# Mutating a minibinder against a DUF3077 protein

The target is the DUF3077 domain-containing protein from Herbaspirillum sp. Sphag64.

Target sequence: MPSFNTSDQSNTNPTHQDFQWIHGPGREEKFADFIELTRDITAGIDSSLQIIYASELAREMNLDAEADDQSAPAIGKTDAANLMRLSMAAIKLLHHNAQEHIDALNTFWED

Starting minibinder sequence: SEDELVELLGSPEIIDQAANNENIALMFASGLRLLSPESVEIVMEGVMKRADEVGLSRRDKERLLAFKDAVQAGTATDEQQSDFVAALRAMRGN

The predicted pose of the binder on its target:
């Protein structure tokens, strides 16, 4: 449901701002930076997985092509593996960062 | 896993992917903010090498280095991050 309020996400508006997603009073929330970080990292992982999936589909179509060539774009198997490794490493780092925030909240003794 | 992220982000193949995909570029920039200063140094060595290879402008190279320095100092702003992403995207095929 979060995309409901951002139905303009696919527009090609050339006036895209600095990639600061939270505006107004919410920007001062304690975890605003972590939320924006999470948004950026998950967007990159999503795109990486879509590229990997599209490449696998294109590779299957190319195997069915006869004679002269394939026309569907596919990335090499090494590039696909590296995008997968990148996605896995990014998720682990983000998970660790989230756990650090949880640990700080659970052990922090404020008045 | 930080070592693996450093190796990948510093590789020309991943740098090229980030240059060609805004979401991957955003993840690249945000990922740098989670890395140690030493790891940022290593990744940025790869980025600057690739920038030289593709003939990136001096202005865009300065934007890359400004973000590197700001991330290592813990003072990076959203504007510097946006400049970094734009400079990284400019590597797409000048």
């Amino acid at each position: 449901m979060p995309s409901f309020n951002t139905s303009d996400q696919s527009n090609t508006n050339p006036t895209h701002q600095d990639f600061q997603w939270i505006h107004g009073p919410g920007r001062e929330e304690k975890f605003a930076d972590f939320i924006e970080l999470t948004r950026d990292i998950t967007a990159g992982i999503d795109s990486s997985l879509q590229i990997i999936y599209a490449s696998e589909l294109a590779r299957e179509m190319n195997l069915d092509a006869e004679a002269d060539d394939q026309s569907a774009p596919a990335i090499g198997k090494t590039d696909a593996a590296n995008l997968m490794r990148l996605s896995m490493a990014a998720i682990k780092l983000l998970h660790h960062n989230a756990q650090e925030h949880i640990d700080a909240l659970n052990t922090f003794w404020e008045d | 896993s930080e070592d693996e992220l450093v190796e990948l982000l510093g590789s020309p193949e991943i740098i090229d992917q980030a240059a060609n995909n805004e979401n991957i570029a955003l993840m690249f920039a945000s990922g740098l903010r989670l890395l140690s200063p030493e790891s940022v140094e290593i990744v940025m060595e790869g980025v600057m090498k690739r920038a030289d290879e593709v003939g990136l402008s001096r202005r865009d190279k300065e934007r890359l280095l400004a973000f590197k320095d700001a991330v290592q100092a813990g003072t990076a702003t959203d504007e510097q991050q946006s400049d970094f992403v734009a400079a990284l995207r400019a590597m797409r095929g000048n």

Every structure and binding effect described here is a computational prediction, not a measurement.

## Round 1: Glu13Thr/Asp78Asn

The starting design is our first reference. Its Glu13, in helix 2, grazes target Asp79. Its Asp78, in helix 6, rests on target Gln20 and forms a salt bridge with Arg27, but lies near the like-charged Glu36.

The predicted verdict on Glu13Thr/Asp78Asn is neutral, so the reference stays. Thr13 settles against target Asp79, and Asn78 keeps only the Gln20 contact. Neutralizing position 78 removes both an attraction and a repulsion, which may cancel out.

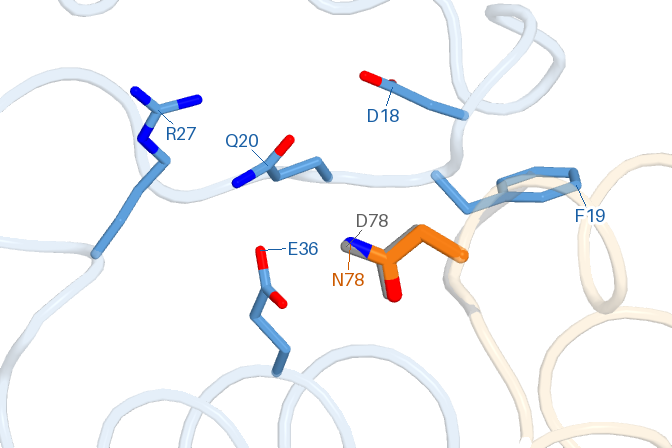
Asp78Asn, with the old side chain in gray, the new one in orange, and target residues including Gln20, Arg27 and Glu36 in blue. The close-ups each come from a single predicted structure, whose polar contacts are dashed; the text goes by what most predictions agree on, which may be fewer bonds.

## Round 2: Glu4Arg/Leu8Ile

In binder helix 1, Glu4 pairs with target Arg85, while Leu8 lies against target Asn82, Arg85 and Leu86. Carrying Glu4Arg/Leu8Ile, the binder is predicted to bind far more weakly than the reference.

Arg4 finds no steady partner, and Ile8 loses target Asn82. Farther away, binder Asp78 and Ser82 lose target Arg27 and Phe19, respectively. Swapping an acid for a positive charge beside an arginine is a likely cost, though the isoleucine may contribute.

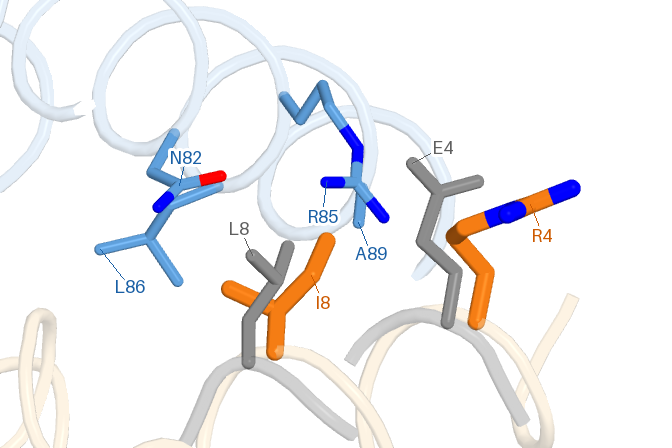
Glu4Arg/Leu8Ile beside target Asn82, Arg85 and Leu86.

## Round 3: Leu26Glu/Val85Lys

Binder Leu26, in helix 3, touches target Phe19 and Asp40, and binder Val85 meets the same phenylalanine from helix 6. With Leu26Glu/Val85Lys, predicted binding gets worse.

Glu26 reaches target Trp21 and forms a salt bridge with Arg39, but sits against the negative Asp40. Lys85 makes no lasting contact. Both positions let go of target Phe19, and the new bridge probably cannot repay the lost nonpolar cover and added repulsion.

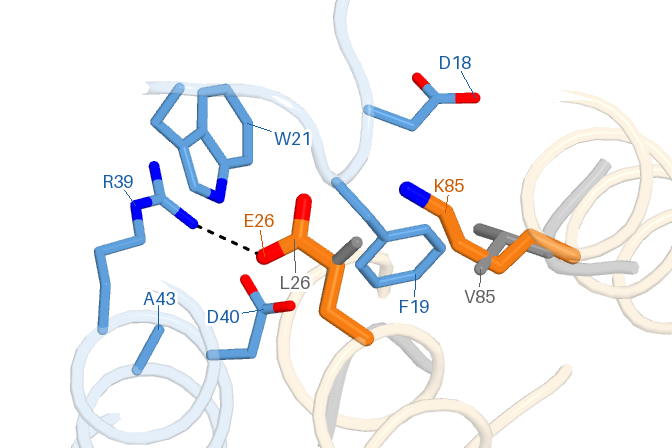
Leu26Glu/Val85Lys with target Phe19, Trp21, Arg39 and Asp40.

## Round 4: Glu4Gln/Glu22Asp

Binder Glu4 bridges to target Arg85, while Glu22, in helix 3, only brushes target Phe19. The computed verdict on Glu4Gln/Glu22Asp is a loss.

Neither new residue holds a steady contact, and binder Ser82 leaves target Asp18. Glutamine is close to glutamate in shape but uncharged, which points to the missing salt bridge without clearing Asp22 of blame.

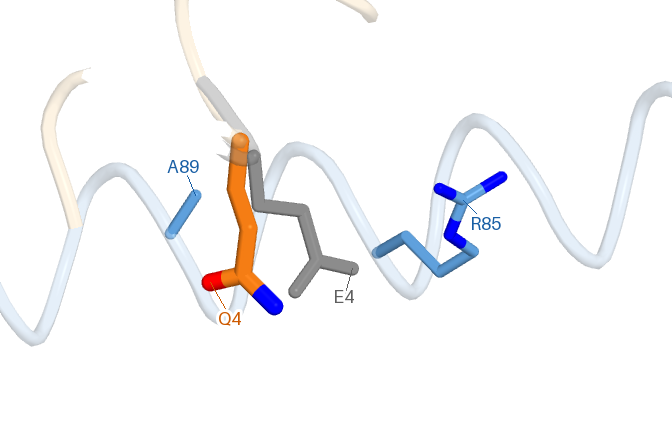
Glu4Gln near target Arg85 and Ala89.

## Round 5: Leu26Ile/Met27Ser

Binder Leu26 covers target Phe19 and Asp40, and its neighbor Met27 nestles among target Ile41, Gly44, Ile45 and Leu86. What follows from Leu26Ile/Met27Ser is impaired binding in the model.

Ile26 keeps both partners, but Ser27 only skims target Asp40, Ile41 and Gly44. A glycine on a helix face leaves room for an incoming side chain, and serine is probably too short to fill it.

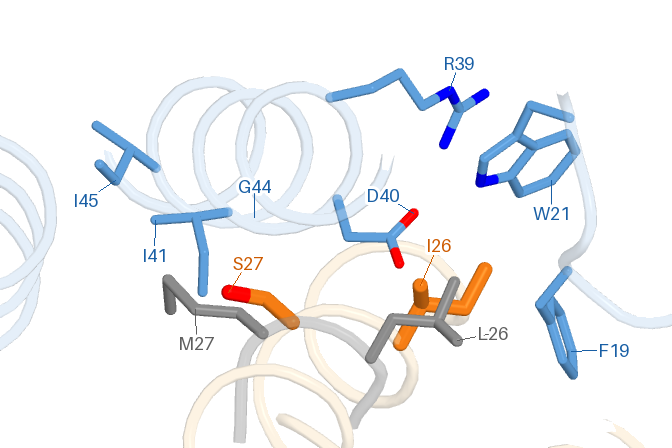
Leu26Ile/Met27Ser facing target Phe19, Asp40, Ile41, Gly44 and Ile45.

## Round 6: Glu22Gln/Asp78Arg

Binder Glu22 has only a glancing contact with target Phe19. Binder Asp78 sits on target Gln20, attracted by Arg27 and repelled by Glu36. Glu22Gln/Asp78Arg is predicted to stabilize binding, and this design becomes the reference.

Gln22 now rests on target Phe19. Arg78 forms a salt bridge with target Asp40, hydrogen-bonds to the Phe19 backbone and lies along Gln20 and Glu36. Binder Ser30 and Gln81 also gain contacts with target Asp40. A long, positive side chain seems to suit this acidic patch, though the two mutations share the credit.

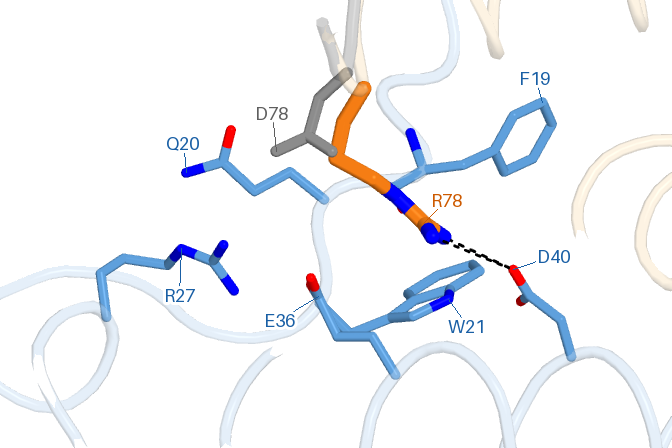
Asp78Arg among target Phe19, Gln20, Arg27, Glu36 and Asp40.

## Round 7: Ile14Met/Leu34Trp

Ile14, in binder helix 2, contacts target Asn82 and Leu86, while Leu34, at the end of helix 3, contacts target Leu93 and Asn97. With Ile14Met/Leu34Trp, the modelled interaction is far weaker than the reference's.

Met14 trades target Leu86 for Leu83, and Trp34 adds target Leu37 and Leu94. However, binder Ser30 and Gln81 lose their new contacts with target Asp40, and binder Arg33 leaves target Leu37. The bulky ring may gain its contacts by nudging its neighbors out of place.

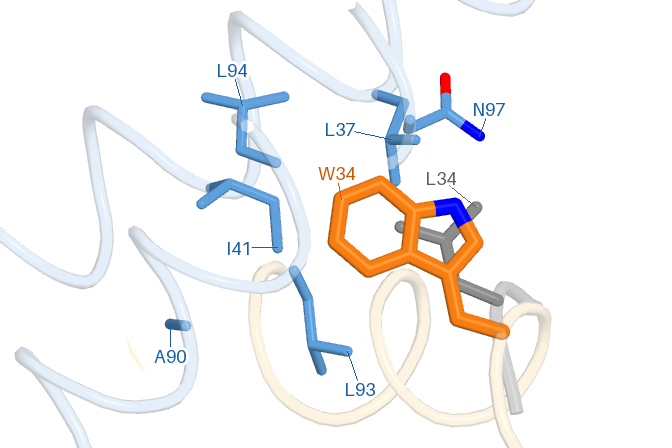
Leu34Trp with target Leu37, Leu93, Leu94 and Asn97.

## Round 8: Gly31Leu/Val71Ala

Gly31, in binder helix 3, scarcely reaches target Leu93, and Val71, in helix 5, has no steady target contact. When it comes to Gly31Leu/Val71Ala, predicted binding gets better, and both mutations join the reference.

Leu31 fits against target Ile41 and Ala90, while Ala71 still has no partner. Binder Ser30 shifts its packing from target Asp40 to Ile41, binder Arg33 bridges to target Asp33, and binder Leu35 meets target Leu93, although binder Leu26 loses target Trp21. Leucine plausibly fills a nonpolar gap, but it is not tested alone.

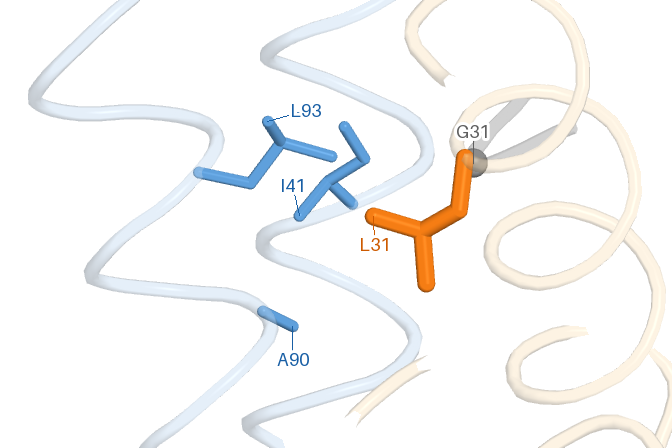
Gly31Leu opposite target Ile41, Ala90 and Leu93.

## Round 9: Glu13Ala/Ile14Val

In binder helix 2, Glu13 grazes target Asp79, and Ile14 leans on target Asn82 and Leu86. Glu13Ala/Ile14Val is computed to be neutral and is not kept.

Both smaller residues touch only lightly, Ala13 at target Asp79 and Asn82, and Val14 at target Asn82 and Leu86. Close packing here appears to be dispensable.

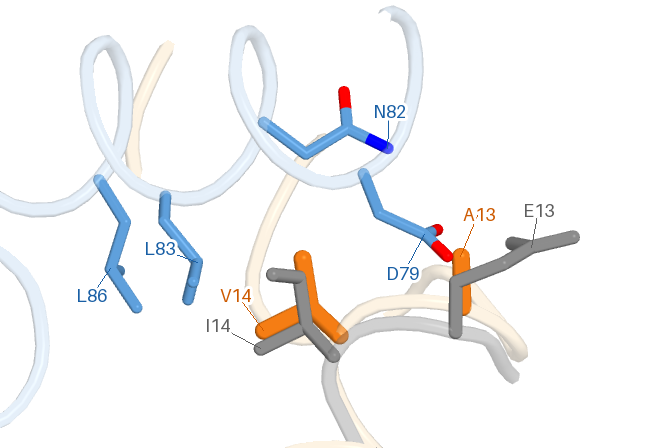
Glu13Ala/Ile14Val near target Asp79, Asn82 and Leu86.

## Round 10: Gln17Phe/Leu34Gln

Binder Gln17, in helix 2, touches target Leu83, and binder Leu34 spans target Leu37, Leu93 and Asn97. Gln17Phe/Leu34Gln has no net effect on predicted binding, so the reference stands.

Phe17 adds target Ile75 and Asp79. Gln34 stays on both target leucines and hydrogen-bonds to Asn97, while other helix 3 contacts come and go. Gains may offset losses, or both positions may simply be tolerant.

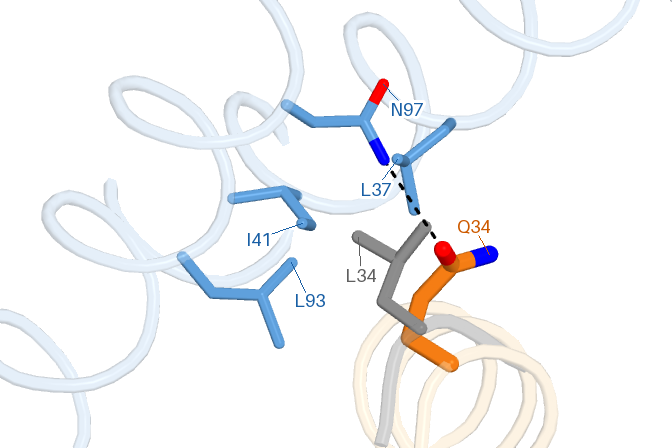
Leu34Gln beside target Leu37, Leu93 and Asn97.

## Round 11: Leu26His/Met27Lys

Binder Leu26 lies on target Phe19 and Asp40, and Met27 fills the nonpolar patch around target Gly44. The predicted verdict on Leu26His/Met27Lys is strongly destabilizing for binding.

His26 retains both partners. Lys27 hydrogen-bonds to target Ser48 but loses Leu86. Binder Arg33 gives up its salt bridge, and helix 6 loses contacts with target Asp18 and Phe19. Burying a positive charge against target Ile41 and Ile45 may be costly, and histidine may replace leucine poorly.

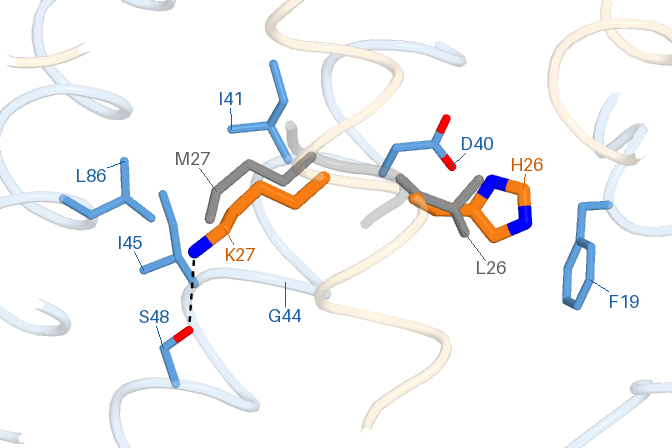
Leu26His/Met27Lys with target Phe19, Ile41, Ile45, Ser48 and Leu86.

## Round 12: Arg33Val/Leu35Gln

Binder Arg33 pairs with target Asp33 and lies on Leu37, while Leu35, in a binder loop, touches target Leu93. Carrying Arg33Val/Leu35Gln, the binder roughly matches the reference in predicted strength and does not replace it.

Val33 keeps only target Leu37, Gln35 draws back from target Leu93, and binder Gln81 loses its hydrogen bond to target Asp40. The lost interactions apparently contribute little.

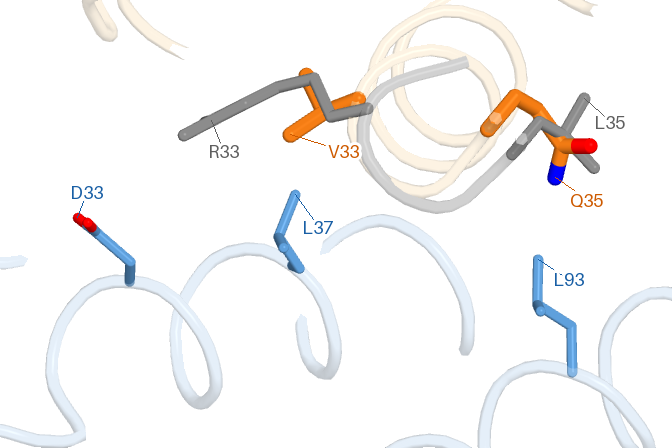
Arg33Val/Leu35Gln near target Asp33, Leu37 and Leu93.

## Round 13: Met27Glu/Leu31Ile

Binder Met27 contacts target Ile41, Gly44, Ile45 and Leu86, and binder Leu31 contacts target Ile41 and Ala90. With Met27Glu/Leu31Ile, predicted binding stays about where it was, and the reference is unchanged.

Glu27 holds only target Ile41 and Gly44. Ile31 swaps target Ala90 for Leu93, which binder Leu35 releases. The contacts do not explain why a charge is tolerated here, but the result warns against calling methionine essential.

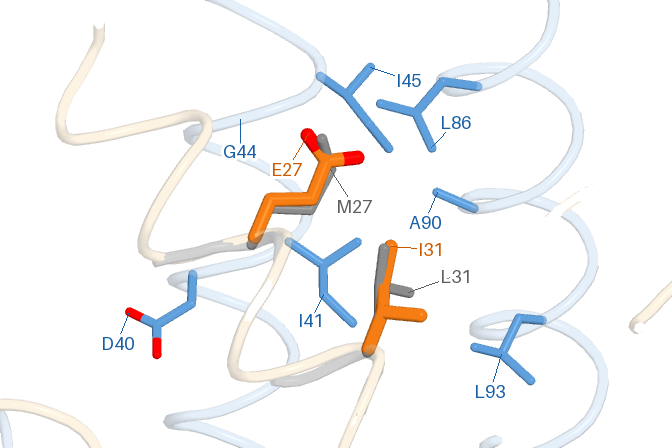
Met27Glu/Leu31Ile facing target Ile41, Gly44, Ala90 and Leu93.

## Round 14: Asn21His/Asn23Thr

Asn21, in a binder loop, skims target Ser47 and Ile51. Asn23, in helix 3, touches target Ala43 and hydrogen-bonds to Ser47. The computed verdict on Asn21His/Asn23Thr is neutral, and the pair is set aside.

His21 rests on target Ile51, and Thr23 loses target Ala43 but preserves the hydrogen bond. Its hydroxyl seems an adequate stand-in for the amide.

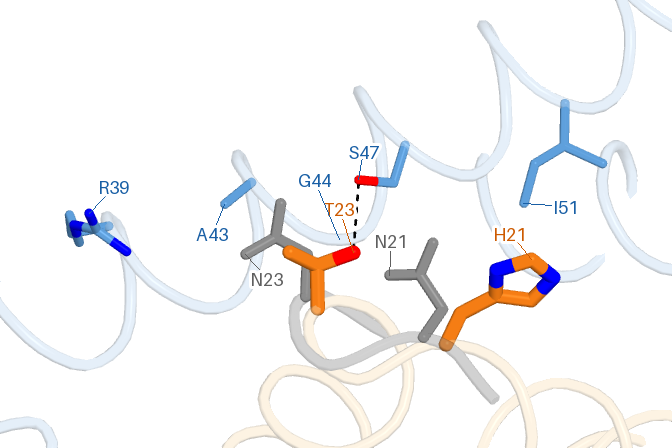
Asn21His/Asn23Thr beside target Ala43, Ser47 and Ile51.

## Round 15: Gln22Glu/Ser30Ala

Binder Gln22 sits on target Phe19, while binder Ser30 touches target Leu37 and Ile41 and hydrogen-bonds to Asp40. No net change in predicted binding follows from Gln22Glu/Ser30Ala, so the reference holds.

Both new residues keep the packing, and the lost hydrogen bond seems expendable. Restoring Glu22 at no evident cost also suggests that Arg78 drives the gain in round 6.

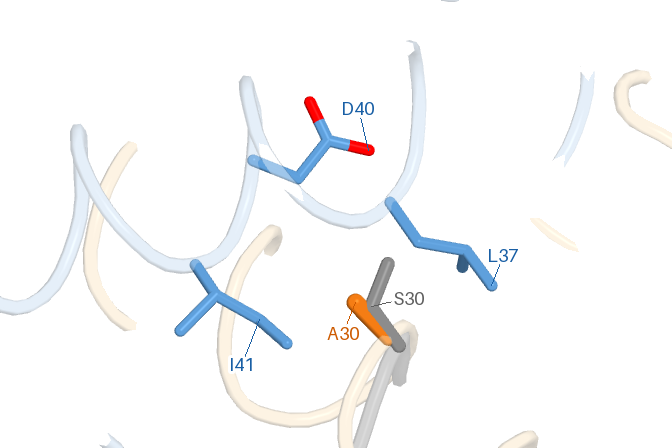
Ser30Ala with target Leu37, Asp40 and Ile41.

## Round 16: Asn23Glu/Leu26Ser

Binder Asn23 engages target Ala43 and Ser47, and binder Leu26 covers target Phe19 and Asp40. Asn23Glu/Leu26Ser is predicted to be neutral for binding and is not carried forward.

Glu23 touches both partners without the hydrogen bond, and Ser26 hardly reaches the target. Meanwhile, binder Asn21 bonds to target Ser47 and binder Arg78 settles onto target Phe19. These neighbors may compensate, whereas round 3 strips two contacts from Phe19 with no Arg78 to step in.

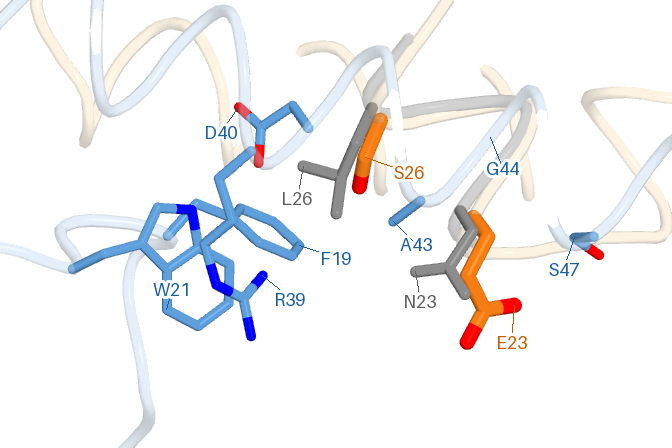
Asn23Glu/Leu26Ser near target Phe19, Asp40, Ala43 and Ser47.

## Round 17: Gln17Tyr/Arg33Phe

Binder Gln17 meets target Leu83, and binder Arg33 contacts target Asp33 and Leu37. With Gln17Tyr/Arg33Phe, the modelled interaction is on a par with that of the reference, which remains in place.

Tyr17 adds target Ile51 and a hydrogen bond to Asp79. Phe33 keeps target Leu37 without the salt bridge, and binder Gln81 loses its bond to target Asp40. As in round 10, an aromatic ring at position 17 widens the contact without an evident payoff.

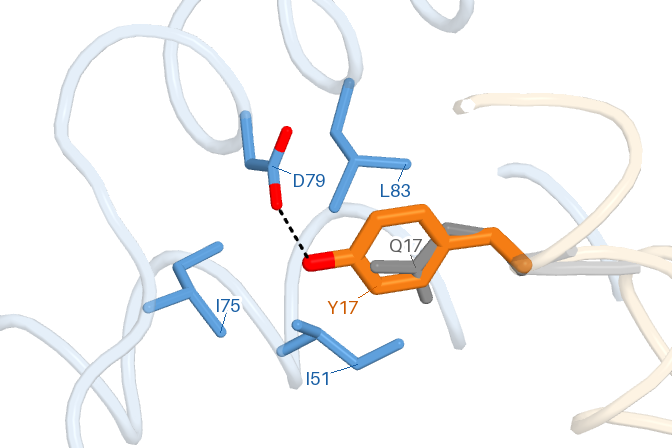
Gln17Tyr among target Ile51, Ile75, Asp79 and Leu83.

## Round 18: Glu4Asp/Glu7Val

Glu4 and Glu7, in binder helix 1, both form salt bridges with target Arg85. Under Glu4Asp/Glu7Val, predicted binding is essentially unchanged, and the reference stays.

Asp4 maintains its bridge, while Val7 has no stable contact. Together with rounds 2 and 4, this suggests that the acid at position 4 matters more than the one at position 7.

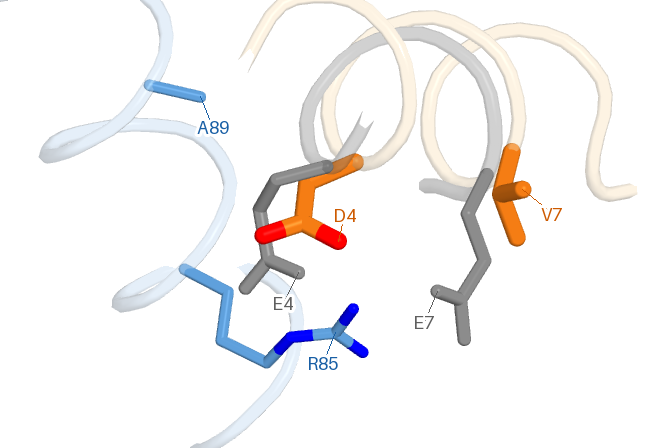
Glu4Asp/Glu7Val beside target Arg85 and Ala89.

## The final design: Glu22Gln/Gly31Leu/Val71Ala/Asp78Arg

The best design combines the mutations of rounds 6 and 8. It is predicted to bind far better than the starting design, and its interface is modelled with confidence.

Final sequence: SEDELVELLGSPEIIDQAANNQNIALMFASLLRLLSPESVEIVMEGVMKRADEVGLSRRDKERLLAFKDAAQAGTATREQQSDFVAALRAMRGN

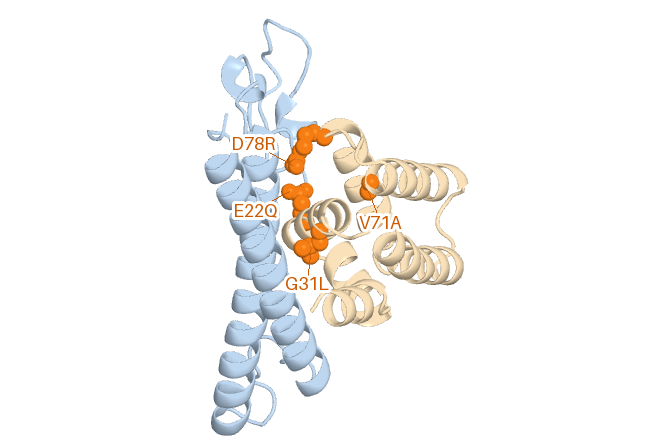
The whole final complex, with the target in pale blue, the binder in pale orange and the side chains that differ from the start as orange spheres.

## What this target wants from a binder

Because the mutations come in pairs, preferences at single positions are inferences. The predictions favor nonpolar packing along binder helix 3: leucine or isoleucine at position 31 against target Ile41, and a long side chain such as methionine at 27 over target Gly44. Glutamate is tolerated at 27 alongside Ile31, but designs with serine or lysine there fare worse. At 34, leucine or glutamine looks preferable to tryptophan.

On either side, the predictions favor complementary charges: arginine at binder position 78 for target Glu36 and Asp40, and an acid at position 4 for target Arg85. They also favor keeping target Phe19 covered, here by binder residues including Leu26 and Val85. Removing the acid at 4, or putting charges at both 26 and 85, looks best avoided.

Binder positions 7, 13, 17, 21, 23, 30, 33 and 35 accept the substitutions tried with little predicted effect, even when a salt bridge or hydrogen bond comes or goes. The predictions appear to reward filling the gap beside target Ile41 and matching the charge near target Asp40 more than simply adding contacts.